Designing a minibinder against a DUF4007 family protein

A phenylalanine, set beside a serine in a helix, stood out in the chosen site on this DUF4007 family protein from Cytophagales. Nearby loops supplied another phenylalanine, an arginine and a glycine-valine-glycine stretch. Nothing was tested at the bench: all structures and effects on binding were computed.

Target sequence: MLSKNAFSMLPSLKYTFSGHDSFQCRLLWLKKGYDYLREGRSFTADDAPVILGVGNNMVRAIKHWLRAFGLVDEATDTPTKLADLIFGGRDADAPFDAFLEDNATLWLLHYQLVKTRFASTYWIIFNEFRKRKIEFTREDYGRFIEQKGREEGFSISPKSIIDDFGVFLKMYHRGIAERGVKTKDREDSFSGILTELNLVHSFPRKTEDGKGEIPVFVITPSDRDDVPADWILYCLLDSPGVGLSVSLETLENDPGMPCAVFAMNRAGLRRKIEQLVSQYDFLTYNDQAGVRELQFREKPADKYKVLRDYYVPANV

Starting binder, 66 residues: DDEIERLAERAVERYGSDALYDAVVDYDDPENQIDMLAQILEESEPDYPYPTLQRAAQRIYDDLTS

Modelled complex:
Amino acid sequence: MLSKNAFSMLPSLKYTFSGHDSFQCRLLWLKKGYDYLREGRSFTADDAPVILGVGNNMVRAIKHWLRAFGLVDEATDTPTKLADLIFGGRDADAPFDAFLEDNATLWLLHYQLVKTRFASTYWIIFNEFRKRKIEFTREDYGRFIEQKGREEGFSISPKSIIDDFGVFLKMYHRGIAERGVKTKDREDSFSGILTELNLVHSFPRKTEDGKGEIPVFVITPSDRDDVPADWILYCLLDSPGVGLSVSLETLENDPGMPCAVFAMNRAGLRRKIEQLVSQYDFLTYNDQAGVRELQFREKPADKYKVLRDYYVPANV
Amino acid sequence: DDEIERLAERAVERYGSDALYDAVVDYDDPENQIDMLAQILEESEPDYPYPTLQRAAQRIYDDLTS
């Protein structure tokens, strides 16, 4: 008898470690691609590179990232409701943040990248890998995916995994600097869309033979003061397996839950919970005799109202 | 053509040949390497048409690989 997990692993679980042509998503590529589609255009059109102002392979990368961030429907390449809310659909409402000027929007895009599971590396790194290795290398990730493939029945070339990890680093790590500009004082000249989140840091480590150095990477949990508390609530409403009660332990430790997705520590999570229960009458937090749970009296029907509460505060 | 050469020279002066090489070395397709250089040029020279930036990027790429 096949278990529920075995059935899910074989027919419905799909891992994707490519499709980006080795390009990270640049800051304005999502808006370029969104506007392009809203003008009734196709990414397969011969003039797409000219209109988008990118190379031929970059057109495919823009399409890939729009899907990975959940901004287009994979089957139809039509913009999602979330894309219309962020970038400002046709004529009607003001966009939440069309030019991604608020770091909160970048955190929402990070959340989407992890939770869609379209680009597998992001789910795996934030929910699985970084829990195994506090400090890690490209080779550590390669070995992790090889073992995961053996356990789950997939195989992918080591080169593809290392290349995909390189794209992950470019997404979150600083780009090229102008000559003579101090790192802390410069604007990134060409960087991935999520570098401003400062999620990935690196330092050199001597090789075993002492004759060279390799980069070692770390993702350190923090309070995440620049993540709105509403993003925690959005995460819960966007998670079908979450009922009317969720434990602090689940919020802290489970895959797809806020501390894993946002690389947030317990102090930050507790602060967000305090803010949420102060803001929303339908939420309470119980802390009794070792039982610590966030509870909904009722769940809002519309998760997008939670985003609207952040971007469009109530008028007086 | 003189504009292409000046664009390429400004990019090398702004970033340095070593940094430009490091920005593209991880790509194994010359077309992608050239387009990455063109994207770098676009950030500092946004008023040029993209085909012009691509030609300057080709010039830089040829020097980096010579």

Each design was made from, and compared with, the best so far, called the working design. All changes were to the binder.

The first design changed tyrosine 15 to phenylalanine, glutamine 39 to alanine, glutamate 43 to arginine and tyrosine 50 to asparagine. On the target, Tyr15 had touched Glu178 and Ser189, Gln39 Arg26, Met58 and the Gly53 backbone, Glu43 Arg26 and Ser189, and Tyr50 Gly53 and Val54. Predicted affinity fell sharply, and no reliable complex emerged. Replacing Glu43's salt bridge to Arg26 with like charges may have contributed.

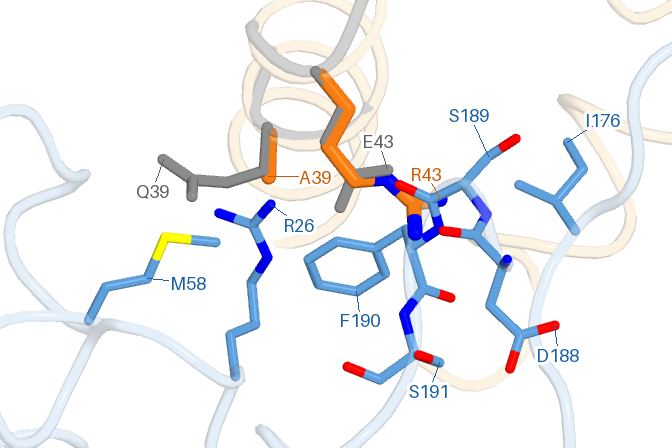
Glutamine 39 to alanine and glutamate 43 to arginine, overlaid on the earlier pose near target Arg26, Met58 and Ser189, with old side chains gray, new ones orange and target residues blue. Each close-up shows one of several predicted models, with close polar atoms joined by dashes; the description keeps to bonds found in a majority of the models.

Tyrosine 15 to phenylalanine was then tried alone, in helix 1, where the tyrosine lay against the target's Glu178 and Ser189. This was predicted to strengthen binding and became the working design. Phe15 packed against the target's Ser189 and Phe190, suggesting that a ring without a hydroxyl suited this partly nonpolar patch.

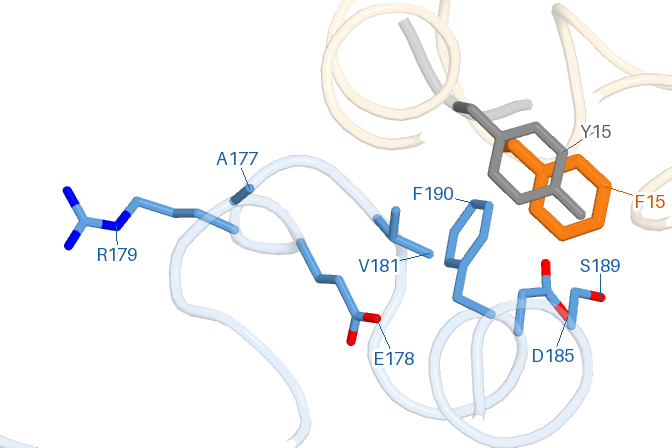
Tyrosine 15 to phenylalanine near target Glu178, Ser189 and Phe190.

Next came methionine 36 to glutamate, isoleucine 40 to valine and glutamate 42 to threonine in helix 3, with tyrosine 61 to valine in helix 4. Met36 had touched the target's Phe23 and Met58, Ile40 its Phe190, and Glu42 its Lys32 through a salt bridge; Tyr61 had no lasting contact. Predicted affinity rose, and all four changes were kept. Glu36 took over from Glu43 in pairing with the target's Arg26, Val40 met its Ser189 and Phe190, and Thr42 and Val61 had no steady partners. The new charge pair may have helped, though no change was isolated.

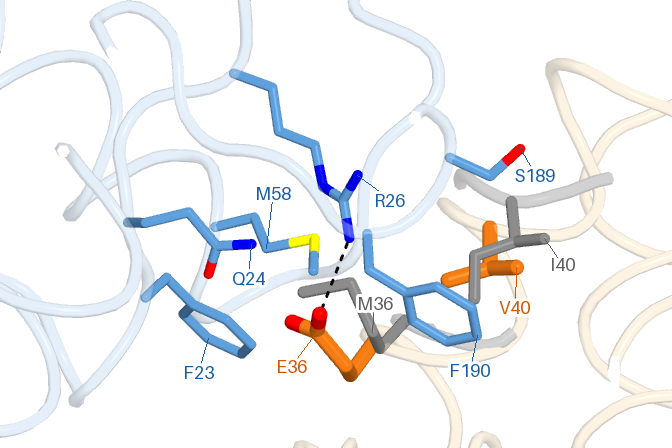
Methionine 36 to glutamate and isoleucine 40 to valine near target Phe23, Arg26 and Phe190.

Tyrosine 27 to threonine was paired with glutamate 36 to tyrosine. Tyr27, in the loop before helix 3, had lain on the target's Ser22 and Phe23 and hydrogen-bonded to its Ser22 backbone and Lys170; Glu36 had held its Arg26. The design was predicted to bind much more weakly, with no dependable pose. Threonine probably could not span the ring's contacts, and tyrosine offered Arg26 no negative charge.

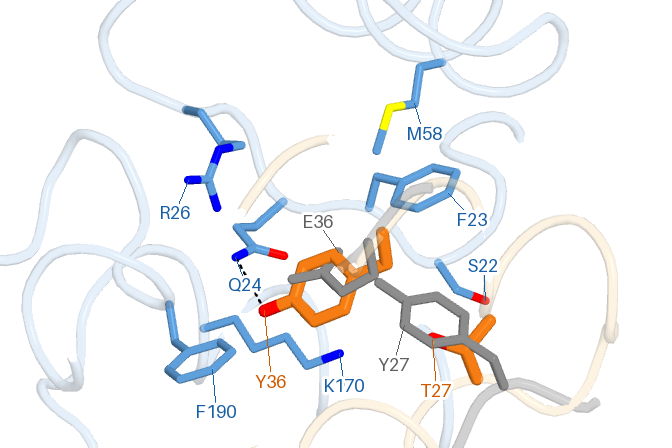
Tyrosine 27 to threonine and glutamate 36 to tyrosine near target Ser22, Phe23, Arg26 and Lys170.

Another design combined alanine 19 to valine, aspartate 26 to phenylalanine, glutamate 43 to threonine and tyrosine 50 to valine. Ala19 had touched the target's Phe190, Glu43 its Ser189, and Tyr50 its Gly53 and Val54, while Asp26 had no regular partner. A large fall in predicted affinity followed. The binder could not be placed with confidence, leaving the cause unresolved.

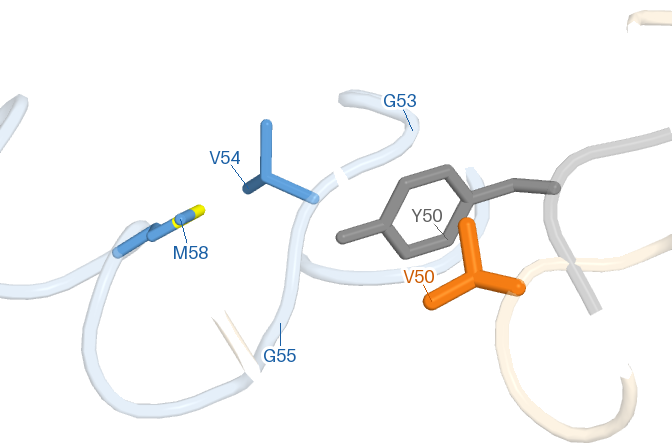
Tyrosine 50 to valine near target Gly53, Val54 and Gly55.

Tyrosine 27 to leucine came with asparagine 32 to aspartate, valine 40 to leucine and glutamate 43 to arginine. On the target, Tyr27 had engaged Ser22, Phe23 and Lys170, Asn32 Phe23 and Asn57, Val40 Ser189 and Phe190, and Glu43 Ser189. Together they were predicted to weaken binding greatly. Asp32 and Leu40 kept the old contacts, but Leu27 only grazed the target, Arg43 made no hydrogen bond to Ser189, and Phe15 left its patch. Losing the tyrosine's ring and hydrogen bonds was a plausible contributor.

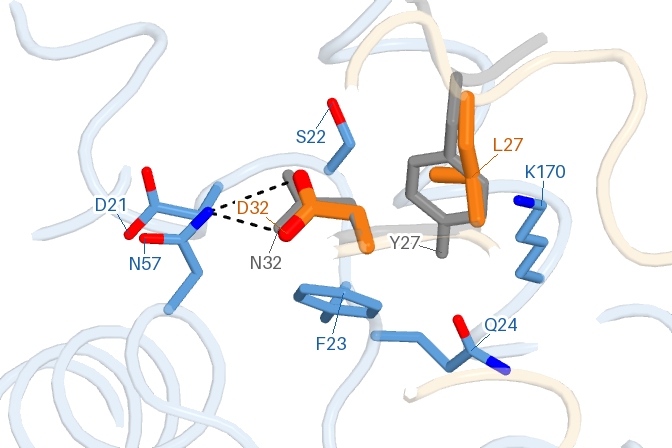
Tyrosine 27 to leucine and asparagine 32 to aspartate near target Ser22, Phe23, Asn57 and Lys170.

Glutamate 36 to aspartate shortened the partner of the target's Arg26, while tyrosine 50 to methionine replaced the ring on its Gly53 and Val54. Predicted affinity dropped steeply, and no convincing pose was found. Aspartate may have been too short to reach, or methionine a poor substitute for a flat ring.

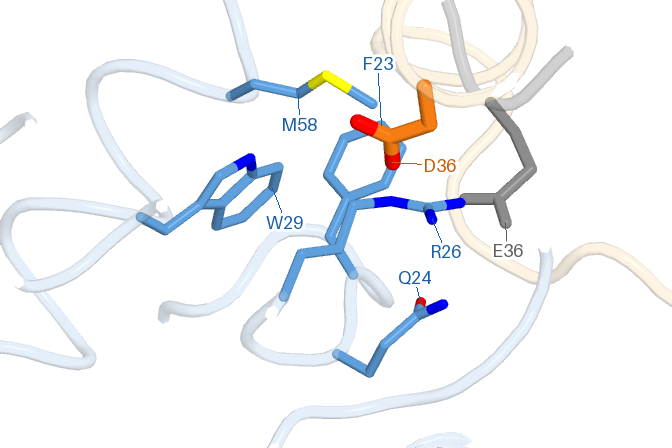
Glutamate 36 to aspartate, overlaid on the earlier pose near target Phe23 and Arg26.

Phenylalanine 15 to tyrosine was tried with asparagine 32 to aspartate, aspartate 35 to alanine and serine 44 to threonine. Phe15 had touched the target's Ser189 and Phe190, Asn32 its Phe23 and Asn57, and Asp35 its Gly55 and Met58; Ser44 had no steady contact. This design was predicted to bind more weakly. The pose shifted: Tyr15 hydrogen-bonded to the target's Ser189, but Ala35 lost Gly55 and the binder's Asp28 lost its salt bridge to the target's Lys159. Those losses may have outweighed the gain.

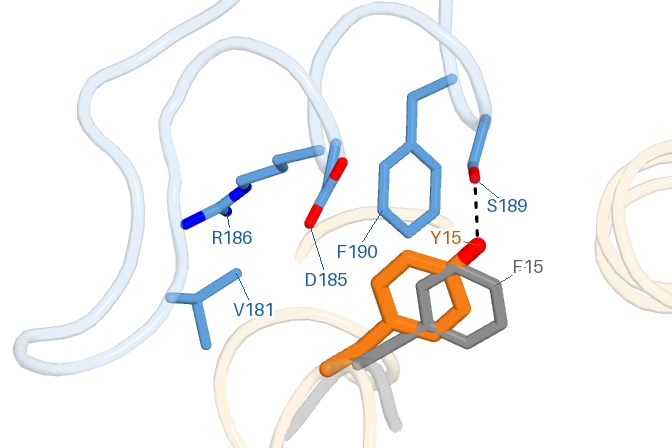
Phenylalanine 15 to tyrosine near target Ser189 and Phe190.

Phenylalanine 15 to tyrosine, again at the target's Ser189 and Phe190, was also paired with glutamine 54 to histidine, where the glutamine had brushed the target's Gly55. Predicted affinity fell a long way. Tyr15 kept its packing and added hydrogen bonds to the target's Arg186 and Ser189, His54 had no steady contact, and the binder's Glu31 lost its bond to the target's Asn56. The contacts explained little, although stripping water from a hydroxyl can cost more than its new bonds repay.

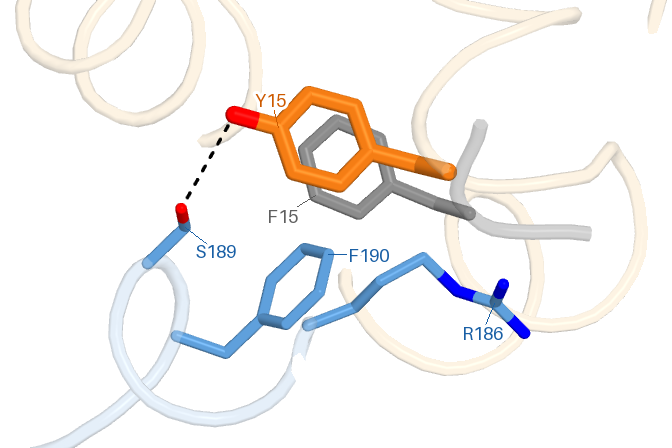
Phenylalanine 15 to tyrosine beside target Arg186, Ser189 and Phe190.

Aspartate 26 to valine was made alone, at a loop position with no persistent target contact. It was predicted to weaken binding severely. Val26 just reached the target's Lys170, while the binder's Tyr27 lost its bond to the Ser22 backbone and Glu31 its bond to Asn56. Aspartate often stabilizes turns, so it may have held the loop in shape for its neighbors.

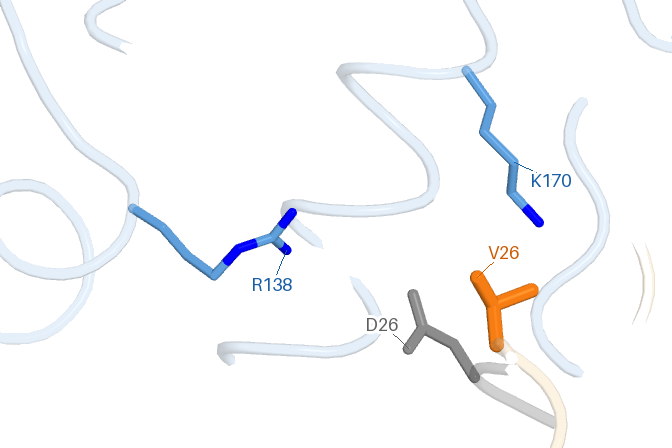
Aspartate 26 to valine near target Arg138 and Lys170.

The following design changed leucine 20 to glutamine, aspartate 26 to glutamate, tyrosine 27 to glutamine and glutamate 36 to proline. Leu20 had packed on the target's Phe190, Tyr27 had engaged its Ser22, Phe23 and Lys170, and Glu36 its Arg26; Asp26 had no firm partner. Much weaker binding was predicted, without a trustworthy pose. Besides the loss of those side chains, proline probably disrupted helix 3.

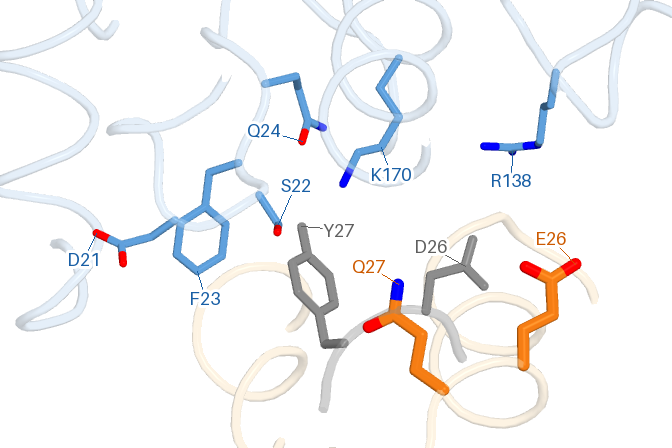
Tyrosine 27 to glutamine and aspartate 26 to glutamate, overlaid on the earlier pose near target Ser22, Phe23 and Lys170.

Aspartate 22 to glutamine and aspartate 35 to phenylalanine came next. Asp22, in helix 2, had formed a salt bridge with the target's Arg179, and Asp35 had sat against its Gly55 and Met58. Predicted affinity fell heavily, and the binder's placement became uncertain. The lost charges or a bulky ring crowding Gly55 could have been responsible.

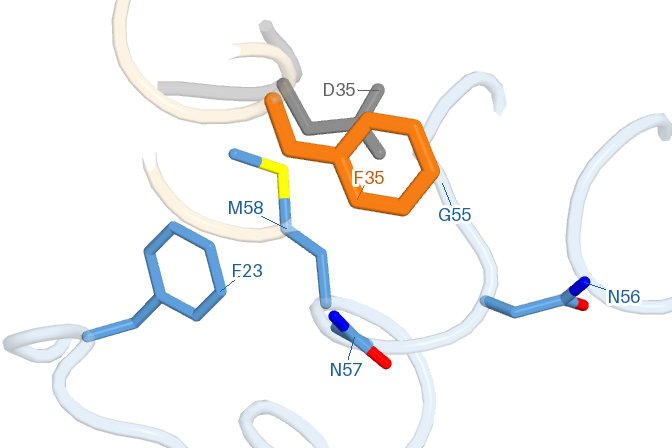
Aspartate 35 to phenylalanine near target Gly55 and Met58.

Arginine 14 to threonine and aspartate 26 to tyrosine, both at positions without steady contacts, were joined by glutamate 31 to glutamine and aspartate 35 to glycine. Glu31 had hydrogen-bonded to the target's Asn56, and Asp35 had touched its Gly55 and Met58. The set was predicted to bind far more weakly and gave no reliable complex. Glycine may have loosened helix 3, and the loop again lacked Asp26.

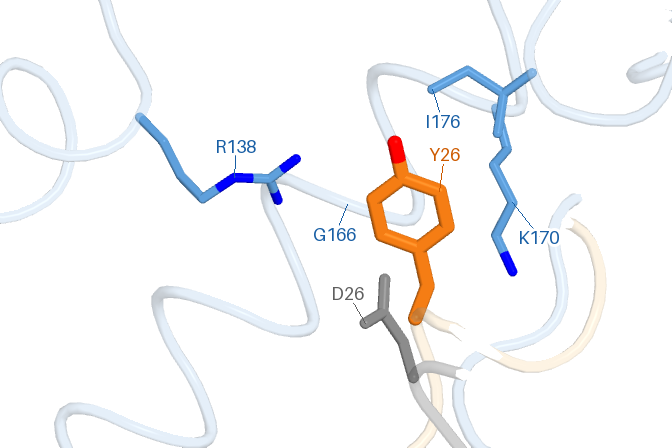
Aspartate 26 to tyrosine near target Arg138 and Lys170.

Alanine 19 to proline, in helix 2 against the target's Phe190, accompanied tyrosine 50 to isoleucine, against its Gly53 and Val54. Predicted affinity fell. Ile50 retained the old contacts, but the pose moved: Pro19 and Phe15 met the target's Val181, and they and the binder's Ala23 left Phe190. Proline may have distorted the helix that helped cover that ring.

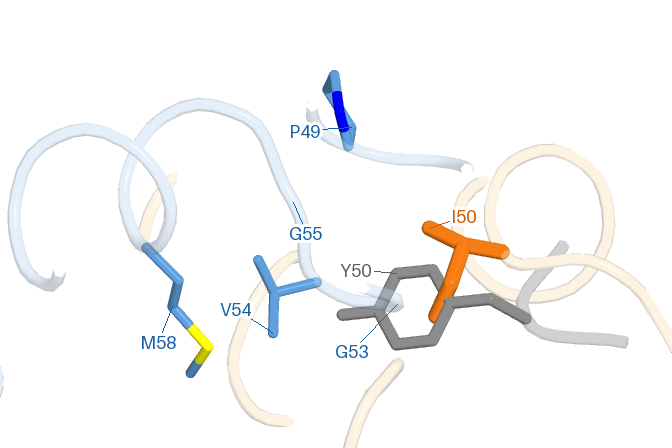
Tyrosine 50 to isoleucine near target Gly53 and Val54.

Phenylalanine 15 to glutamine and glutamate 36 to leucine replaced the ring on the target's Ser189 and Phe190 and the acid paired with its Arg26. The changes were predicted to weaken binding markedly. Gln15 hydrogen-bonded to Ser189 but lost Phe190, and Leu36 only skimmed the target's Arg26 and Met58. The binder's Glu43 picked up Arg26, apparently too little to offset a polar group at a nonpolar patch and a nonpolar one beside a charge.

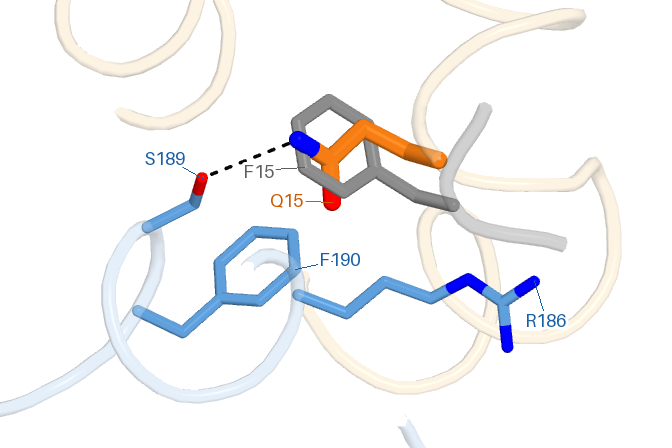
Phenylalanine 15 to glutamine near target Ser189 and Phe190.

Phenylalanine 15 to leucine was combined with aspartate 35 to glutamate, glutamate 43 to asparagine and tyrosine 50 to arginine. On the target, the old residues had touched, respectively, Ser189 and Phe190, Gly55 and Met58, Ser189, and Gly53 and Val54. Predicted affinity was far lower, and no credible pose remained. Losing aromatic packing at both ends of the interface may have mattered.

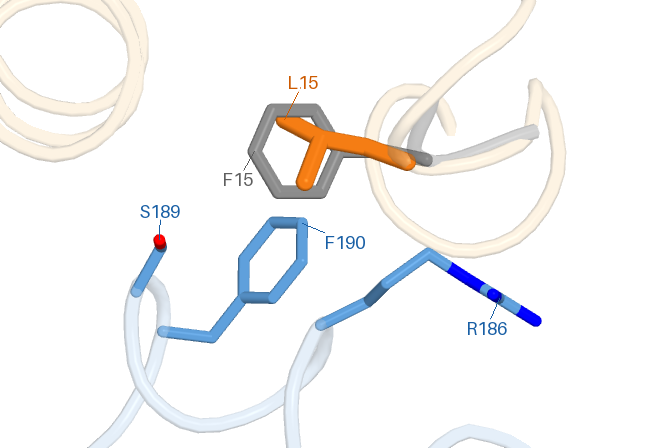
Phenylalanine 15 to leucine, overlaid on the earlier pose near target Ser189 and Phe190.

Valine 25 to lysine, in the loop, and glutamine 33 to arginine, in helix 3, altered residues with no lasting target contact. The design was predicted to bind more tightly, and both changes were kept. Neither new side chain touched the target steadily, but the binder's Asp29 gained a hydrogen bond to the target's Asn57, and Glu43 traded its bond to Ser189 for a salt bridge with Arg26. Any benefit was probably indirect, perhaps from positive charges steadying the binder's acidic loop.

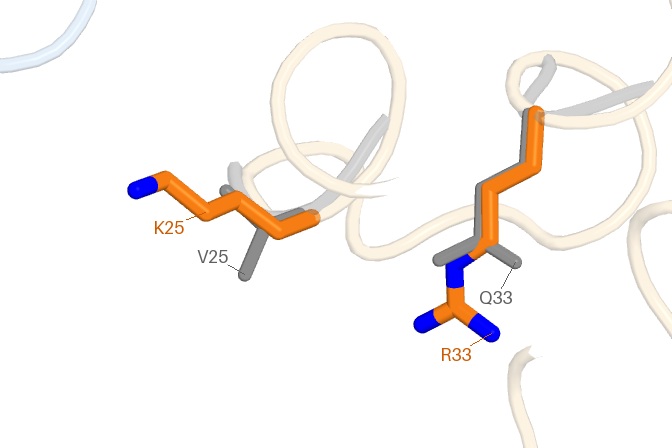
Valine 25 to lysine and glutamine 33 to arginine, with no target residue close enough to draw.

That design was the best overall, with a confidently modelled interface and much higher predicted affinity than the start. It carried Phe15, Lys25, Arg33, Glu36, Val40, Thr42 and Val61.

Final binder: DDEIERLAERAVERFGSDALYDAVKDYDDPENRIDELAQVLTESEPDYPYPTLQRAAQRIVDDLTS

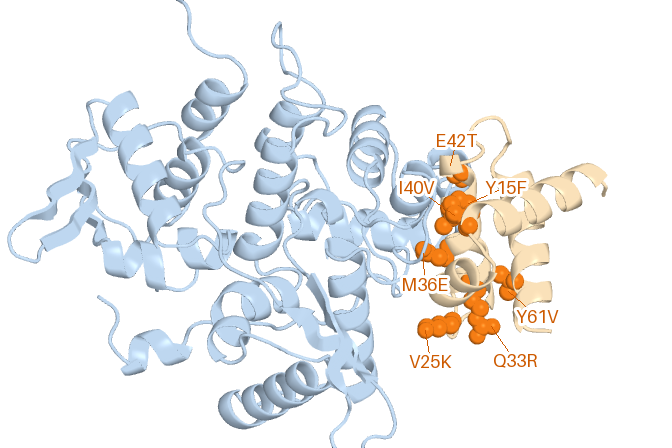
The final complex, with the target pale blue, the binder pale orange and side chains that differ from the start as orange spheres.

The predictions favored a nonpolar cover for the target's Phe190, made of the binder's Phe15, Ala19, Leu20, Ala23 and Val40, and glutamates at binder positions 36 and 43 facing the target's Arg26. The best design also kept Tyr27 against the target's Ser22, Phe23 and Lys170, and Tyr50 against its Gly53 to Gly55. Polar side chains completed the interface: Asp28 at the target's Lys159, Asp29 and Asn32 at its Asn57, Glu31 at its Asn56, Asp35 at its Gly55 and Met58, and Gln39 at its Trp29 and Gly53 backbone.

The clearest preferences, each from a lone change, were phenylalanine over tyrosine at binder position 15 and aspartate over valine at 26, despite that aspartate's lack of steady contact. More tentatively, because the changes came in groups, the predictions favored avoiding arginine at 43, proline or glycine in the contacting helices, and replacement of Tyr27, Asp35, Glu36 or Tyr50.